Side-chain edits in a nanobody designed against a 2Fe-2S ferredoxin

The target was a 2Fe-2S ferredoxin from Alphaproteobacteria, with the sequence: MPKTFRCHLFWCGHDREDQEKPSCARRGSPDIGKQLKQEMRDRGLRNEVAVTKSGCLGQCSVGPAMIVYPEGTWYKVENMEDAREILDCHLENGNVVDRLVIRD

The starting binder was a nanobody (VHH), numbered sequentially along its chain: QVQLVETGGGLVQPGGSLRLSCTASGFTFDNDWMNWVRQAPGKGLEWLSGIIVEYDAAYYVDSVKGRFTISRDNAKNTLYLQMNSLQPDDTAVYFCARAVGLVGRNVDRFKYWGQGTQVTVSS

Here is the predicted structure of the unmutated complex.
Amino acid sequence: MPKTFRCHLFWCGHDREDQEKPSCARRGSPDIGKQLKQEMRDRGLRNEVAVTKSGCLGQCSVGPAMIVYPEGTWYKVENMEDAREILDCHLENGNVVDRLVIRD
Amino acid sequence: QVQLVETGGGLVQPGGSLRLSCTASGFTFDNDWMNWVRQAPGKGLEWLSGIIVEYDAAYYVDSVKGRFTISRDNAKNTLYLQMNSLQPDDTAVYFCARAVGLVGRNVDRFKYWGQGTQVTVSS
């Protein structure tokens, strides 16, 4: 039976990359993702919102990236302040954080 | 050659149930975003539900939440939509669609589509 949530954030925790600097996991992405998950739980959102580590899929060149489903919104997240804004606005209240959105 | 074929549509009375199937060929369910989308007569495409296969995570538009359930059977390479408590405004052609990449519920970005199966809910 599939799990279902109102909102699901995937953070890119690419476990393997070399040479090329652009790697979601290289600089702080795992720390940000883990702390975001903990803060989401501390706010009591775990029954409505999920935060899950993903493999690196197509956005490593942009740097630390996260995607939120079901909307499919890509965010560039460089620090915890960015992550908390996503948590406050999008994950808790359903409002896209335009300044962080990665555009095609 | 990627192919999606929907089956299971038909005529049903209000309050009834149907289970749609979408059999995939030319690829194996893996990192896919698999979706159900419908088009009511004279209307545009409406995203209903999707499953991120790798994480076994399912999502629904609010109007079908609690009535429809998306699921899959990887051994049969088949996606399902169980539809309960059907009403006349659920009448539509139902499509199975596969997204390449992480596009969420933006149906304009879905690359592979089935031919659709008709669901008619009428007394």
């Amino acid at each position: 039976m599939p799990k279902t949530f109102r909102c699901h954030l995937f953070w890119c925790g690419h476990d393997r990359e070399d040479q090329e600097k652009p790697s979601c996991a290289r600089r702080g992405s795992p720390d940000i993702g883990k702390q975001l998950k903990q803060e989401m739980r501390d706010r009591g959102l775990r029954n409505e919102v999920a935060v899950t580590k993903s493999g690196c899929l197509g956005q490593c060149s942009v740097g630390p990236a996260m995607i939120v489903y079901p909307e499919g919104t890509w965010y560039k997240v460089e620090n915890m302040e960015d992550a908390r804004e996503i948590l406050d606005c999008h994950l808790e209240n359903g409002n896209v954080v335009d300044r962080l959105v990665i555009r095609d | 050659q990627v192919q999606l074929v929907e089956t299971g549509g038909g005529l049903v009375q209000p309050g009834g149930s149907l289970r749609l199937s979408c059999t995939a060929s030319g690829f194996t369910f893996d990192n896919d975003w698999m979706n159900w989308v419908r088009q009511a007569p004279g209307k545009g495409l409406e995203w209903l539900s999707g499953i991120i296969v790798e994480y076994d995570a399912a999502y629904y538009v609010d109007s079908v939440k609690g009535r429809f359930t998306i699921s899959r059977d990887n051994a049969k390479n088949t996606l399902y939509l169980q539809m309960n408590s059907l009403q006349p405004d659920d009448t539509a052609v139902y499509f199975c669609a596969r997204a390449v990449g992480l596009v969420g519920r933006n149906v304009d970005r879905f690359k592979y589509w089935g031919q659709g199966t008709q669901v008619t809910v009428s007394s």

All structures and effects on binding described here were computed from a model's assessment of the interface, and none was measured.

The first variant, Val103Tyr in the binder's CDR3, was predicted to be tolerated, with no real change. The nanobody could not be placed reliably on the target with either side chain, so no contacts explained the result. The starting design remained the reference, the best design so far.

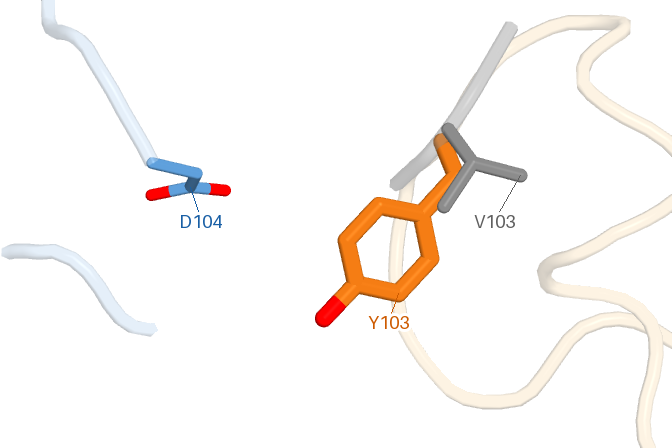
Val103Tyr and target Asp104, with the old side chain in gray, the new one in orange and the target in blue. Here and below, any dashes link polar atoms that lie close in one sampled model; the description keeps to bonds found in a majority of the models.

Asp56Gly, in CDR2, was predicted to be damaging and was discarded. Glycine removes a charge and loosens the backbone, but without a dependable binding geometry for either design, the cause remained open.

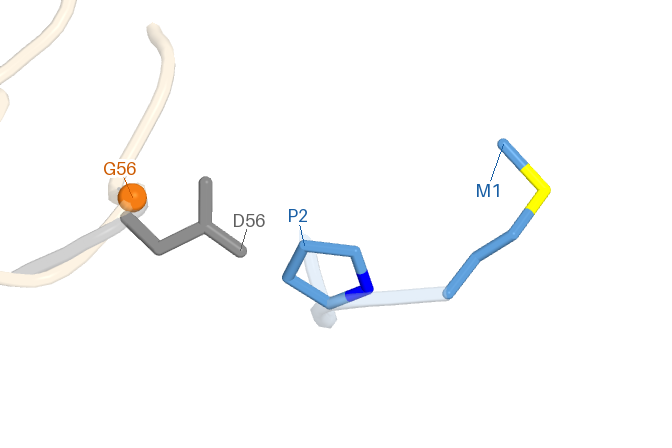
Asp56Gly beside target Met1 and Pro2.

The CDR3 edit Leu102Phe was predicted to be advantageous. The nanobody now adopted a defined position, with Phe102 resting against target Leu57, Ile67, Tyr69 and Trp74. A broad, flat ring probably covered this aliphatic and aromatic patch better than leucine could, giving the loop an anchor. This variant became the reference.

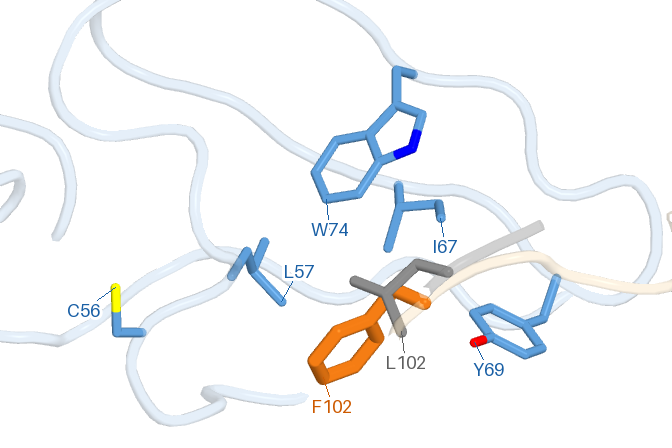
Leu102Phe among target Cys56, Leu57, Ile67, Tyr69 and Trp74.

Further along CDR3, Gly104Phe was predicted to be damaging. Glycine had only grazed the target from Tyr69 to Gly72, whereas the new ring lay against Tyr69 and Pro70. Binder Trp33 gained a hydrogen bond to target Tyr69, and binder Ala58 and Tyr59 reached target Thr4. However, binder Ile52 left target Tyr69, Tyr59 left target His8, and binder Arg105 lost its backbone hydrogen bond with target Pro70. The added bulk seemed to have shifted the nanobody at the expense of more useful contacts, and glycine was retained.

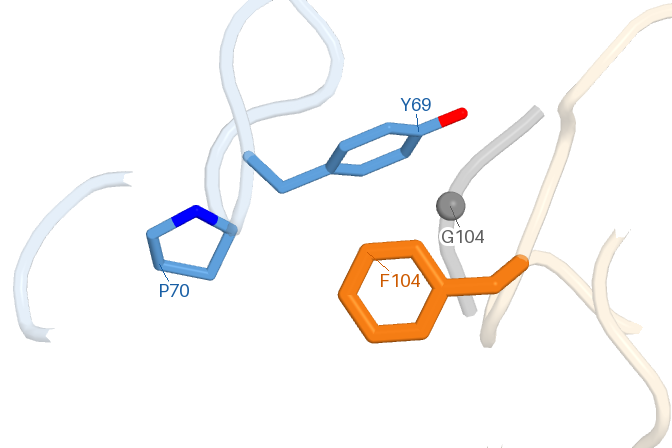
Gly104Phe with target Tyr69 and Pro70, the old binder superimposed on the new pose.

Asp56Gln was predicted to be advantageous and was carried forward. This CDR2 residue kept its backbone hydrogen bond with target Lys3 but no longer leaned on Pro2. In CDR3, Phe102 extended its contact to target Phe10, and the Val103 backbone gained a hydrogen bond to target Tyr69. Since the gains lay away from the edit, exchanging a short acid for a longer, neutral amide may have helped indirectly, by letting the nanobody settle more closely.

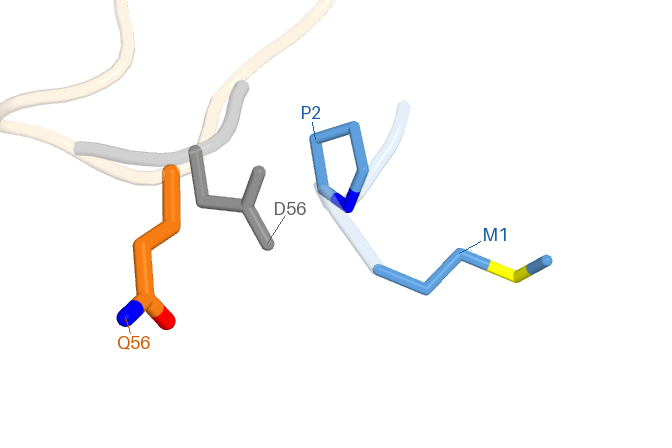
Asp56Gln beside target Met1 and Pro2.

Gly101Thr was predicted to be severely damaging and was not kept. The glycine, next to Phe102 in CDR3, had made only glancing contact with target Tyr69, yet with threonine the complex lost its defined arrangement. A beta-branched residue restricts the backbone, and it may have prevented the loop shape that presented Phe102.

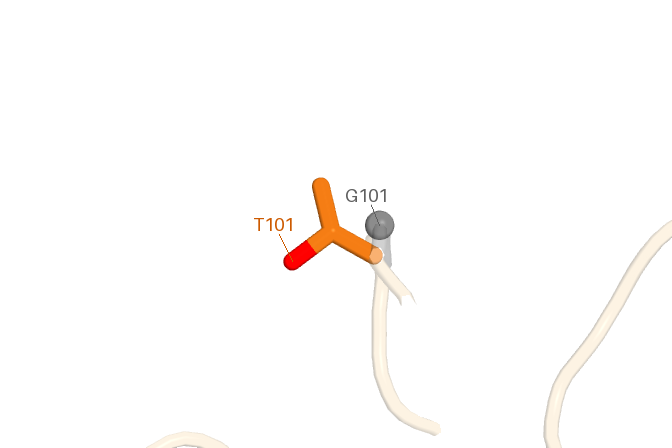
Gly101Thr superimposed on the earlier design's pose, with no target residue near enough to be drawn.

Together, the reversion Gln56Asp and Phe102Pro were predicted to be severely damaging, leaving the reference unchanged. Gln56 had paired with the backbone of target Lys3 and Phe102 had covered the hydrophobic patch, but the variant had no reliable placement. Proline, which removes the aromatic ring and constrains the loop, was the likelier cause, since Asp56 had earlier been compatible with a defined complex. It was not, however, tested alone.

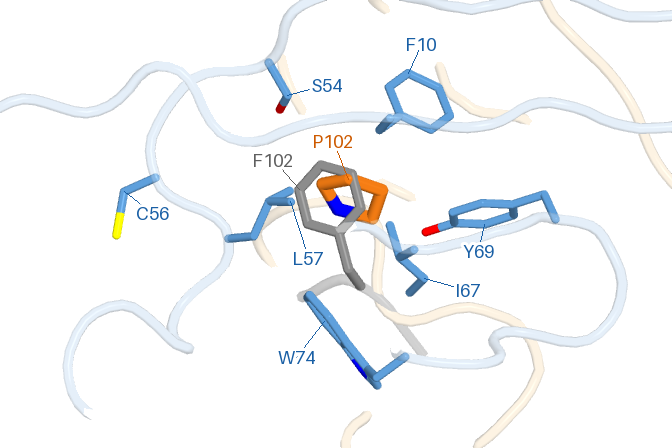
Phe102Pro with target residues including Phe10, Leu57, Ile67, Tyr69 and Trp74.

Phe102Tyr was predicted to be damaging, so phenylalanine stayed. Both rings touched target Phe10, Leu57, Ile67, Tyr69 and Trp74, and the contacts therefore did not explain the difference. One possibility was that the added hydroxyl gave up water in this largely nonpolar site without finding a hydrogen-bond partner.

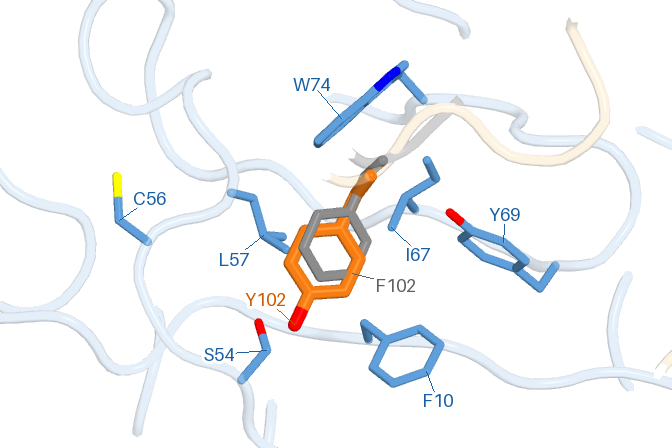
Phe102Tyr among target Phe10, Ser54, Cys56, Leu57, Ile67, Tyr69 and Trp74.

The variant combining Gln56Glu and Gly104Val was predicted to be severely damaging and was set aside. In the reference, the backbones of these binder residues had formed hydrogen bonds to target Lys3 and Tyr69, respectively; afterwards, no convincing complex emerged. Restoring a negative charge at position 56 and crowding position 104 were both plausible causes in light of the earlier variants, and their effects could not be separated.

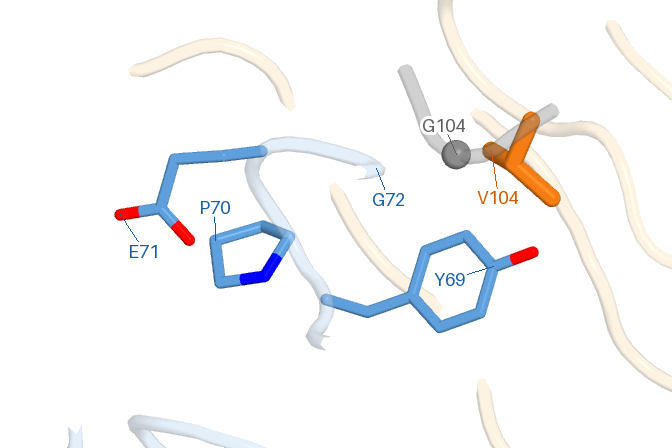
Gly104Val alongside target Tyr69, Pro70, Glu71 and Gly72.

In CDR2, Tyr55Met was predicted to be severely damaging. The tyrosine had lain across the target's strand residues Phe10, Thr52 and Ser54, whereas with methionine the nanobody's position became uncertain. A flexible thioether chain was apparently a poor substitute for a rigid ring on this surface, despite being hydrophobic. Tyr55 was retained.

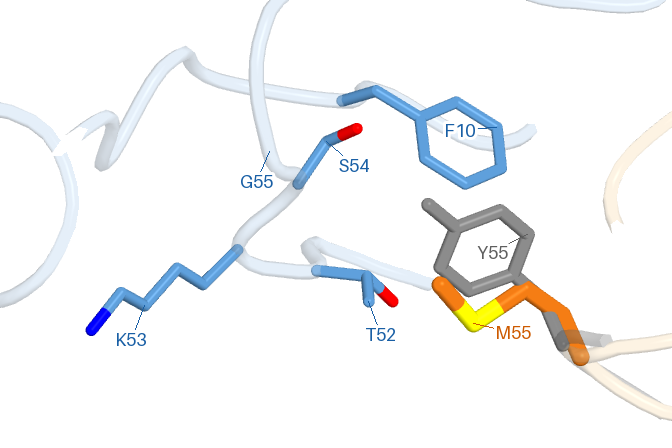
Tyr55Met with target Phe10 and the stretch from Thr52 to Gly55.

Tyr55Gln with Arg105Ser was also predicted to be severely damaging and was dropped. Besides removing the ring at position 55, it shortened a CDR3 residue that had rested on target Pro70 and Glu71 and bonded to the Pro70 backbone. No trustworthy arrangement remained. Losing the ring might have sufficed, as with methionine, but a contribution from serine could not be excluded.

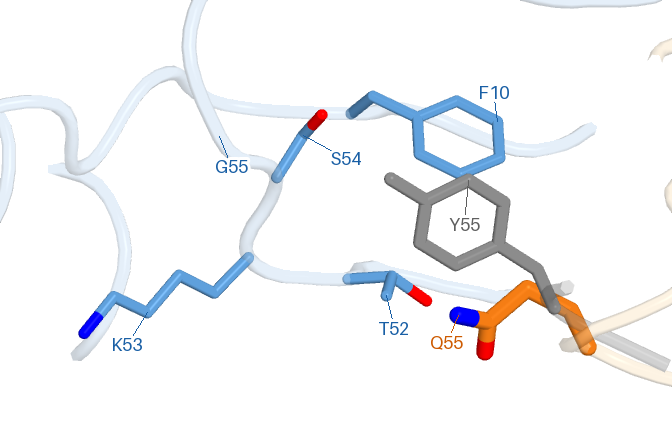
Tyr55Gln near target Phe10, Thr52, Lys53, Ser54 and Gly55.

Ala58Leu, another CDR2 edit, was predicted to be advantageous and gave the next reference. Alanine had touched target Pro2 and formed backbone hydrogen bonds with Lys3 and Phe5, much as neighbouring strands do. Leucine preserved these and added packing against Lys3, although binder Ile51 lost contact with Pro2. The longer side chain probably reinforced the backbone pairing by covering more of the target's N-terminal segment.

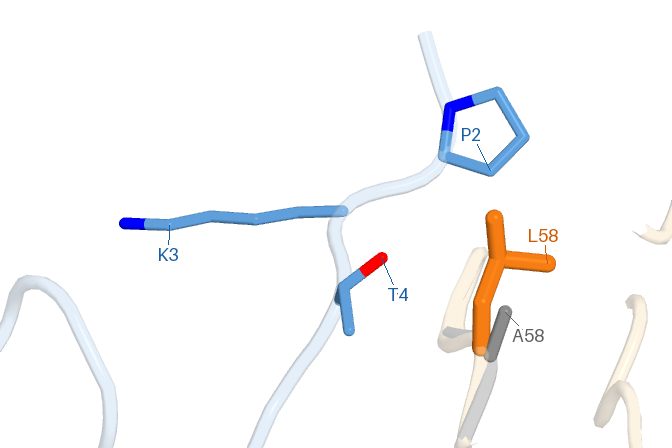
Ala58Leu alongside target Pro2, Lys3 and Thr4.

The paired CDR1 edits Asn31His and Trp33Leu were predicted to be advantageous, and both entered the reference. Position 31 had no persistent contact with the target before or after, while Leu33 lay against target Tyr69 as tryptophan had. Binder Gln56 gained a hydrogen bond to the backbone of target Met1. Meanwhile, binder Tyr55 lost contact with target Ser54, and the backbones of binder Val103 and Gly104 lost their hydrogen bonds to Tyr69. A smaller residue at position 33 may have eased the fit, but the contacts offered no clear explanation, and neither edit could be credited alone.

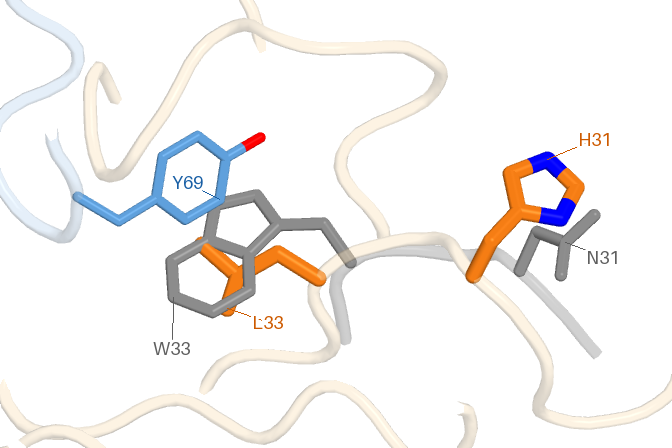
Trp33Leu and Asn31His with target Tyr69.

Tyr55Phe and Tyr59Arg, made together in CDR2, were predicted to be severely damaging and were not adopted. Tyr55 had contacted target Phe10 and Thr52, while Tyr59 had nestled among target Phe5, His8, Tyr69 and Pro70, forming a hydrogen bond to His8. The variant had no settled binding mode. Placing a flexible, charged arginine in that ring-lined site was the more drastic chemical change, although the missing hydroxyl at position 55 might also have mattered.

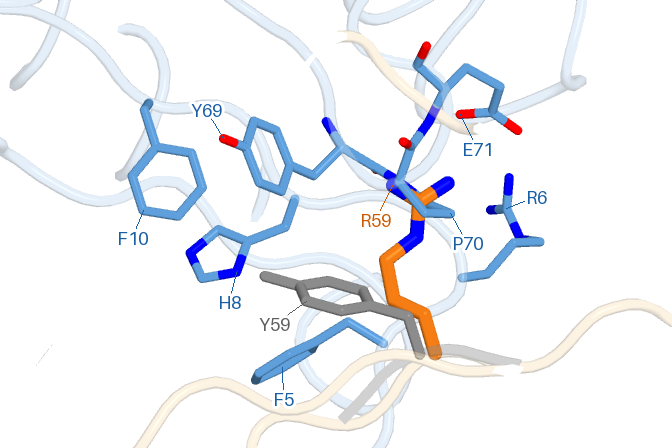
Tyr59Arg superimposed on the earlier design's pose, with target residues including Phe5, His8, Tyr69 and Pro70.

Arg105His was predicted to be tolerated, without enough difference to displace the reference. Like arginine, histidine lay against target Pro70 and Glu71 and formed the backbone hydrogen bond with Pro70. This suggested that the contact depended more on the path of the CDR3 main chain than on arginine's length or charge.

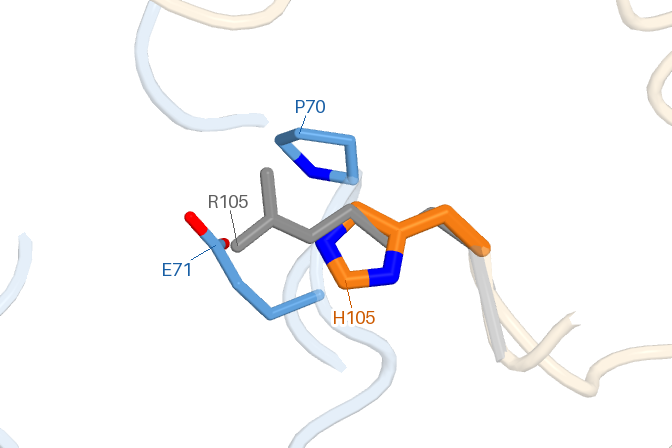
Arg105His beside target Pro70 and Glu71.

The combination of Leu58Ile and Arg105Gln was predicted to be tolerated and essentially neutral, so the reference stood. Leu58 in that design touched target Pro2, Lys3 and Thr4. Isoleucine gave up the packing on Lys3 but kept the backbone bonds with Lys3 and Phe5, and binder Ile51 regained contact with Pro2. Gln105 reproduced the contacts of arginine. Both positions seemed to accept some variation while their backbone pairing survived.

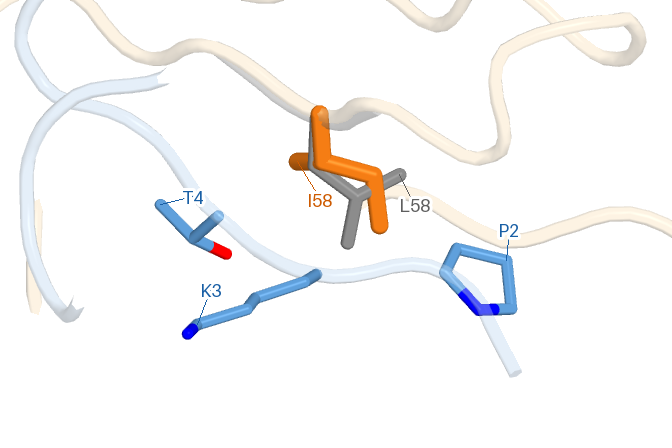
Leu58Ile alongside target Pro2, Lys3 and Thr4.

The best design overall carried Asn31His, Trp33Leu, Asp56Gln, Ala58Leu and Leu102Phe. Its predicted binding was far better than that of the starting nanobody, and its interface was modelled with confidence. Its sequence was: QVQLVETGGGLVQPGGSLRLSCTASGFTFDHDLMNWVRQAPGKGLEWLSGIIVEYQALYYVDSVKGRFTISRDNAKNTLYLQMNSLQPDDTAVYFCARAVGFVGRNVDRFKYWGQGTQVTVSS

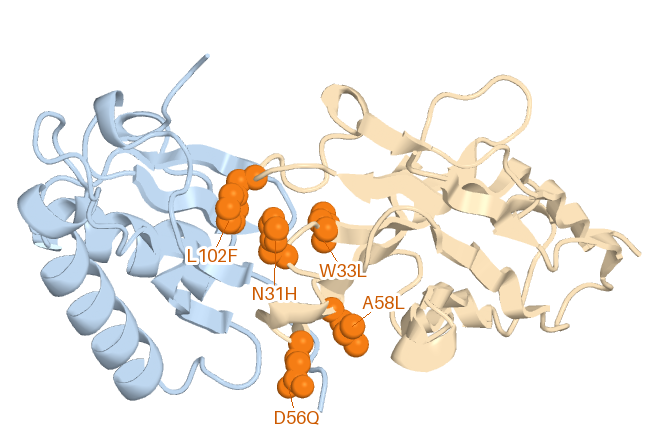
The final complex, with the target in pale blue, the binder in pale orange and side chains that differ from the start as orange spheres.

Taken together, the predictions favored a binder that set aromatic rings against the target's strands and paired its backbone with the target's N-terminal segment. At binder position 102, phenylalanine suited the patch of target Phe10, Leu57, Ile67, Tyr69 and Trp74 better than leucine or tyrosine. Tyrosines were best retained at binder position 55, over target Phe10 and Thr52, and at position 59, beside target His8, although the latter was never edited alone. Along the N-terminal segment, the preference was for neutral glutamine at binder position 56 and a larger aliphatic residue, such as leucine, at 58. Histidine at 31 and leucine at 33 were favored as a pair, while position 105 accepted arginine, histidine or glutamine with its backbone bond intact.

Other binder residues supported the modelled interface but went untested: Trp47 on target Pro70, Ile52 on Phe10 and Tyr69, Ala57 on Phe5, Tyr60 on Thr4, and Arg109 in a salt bridge with target Asp104. The predictions argued against replacing the binder's rings at 55, 59 or 102 with nonaromatic residues, against glycine or aspartate at 56, and against adding bulk at Gly101 or Gly104, which probably gave CDR3 the freedom and room to seat Phe102.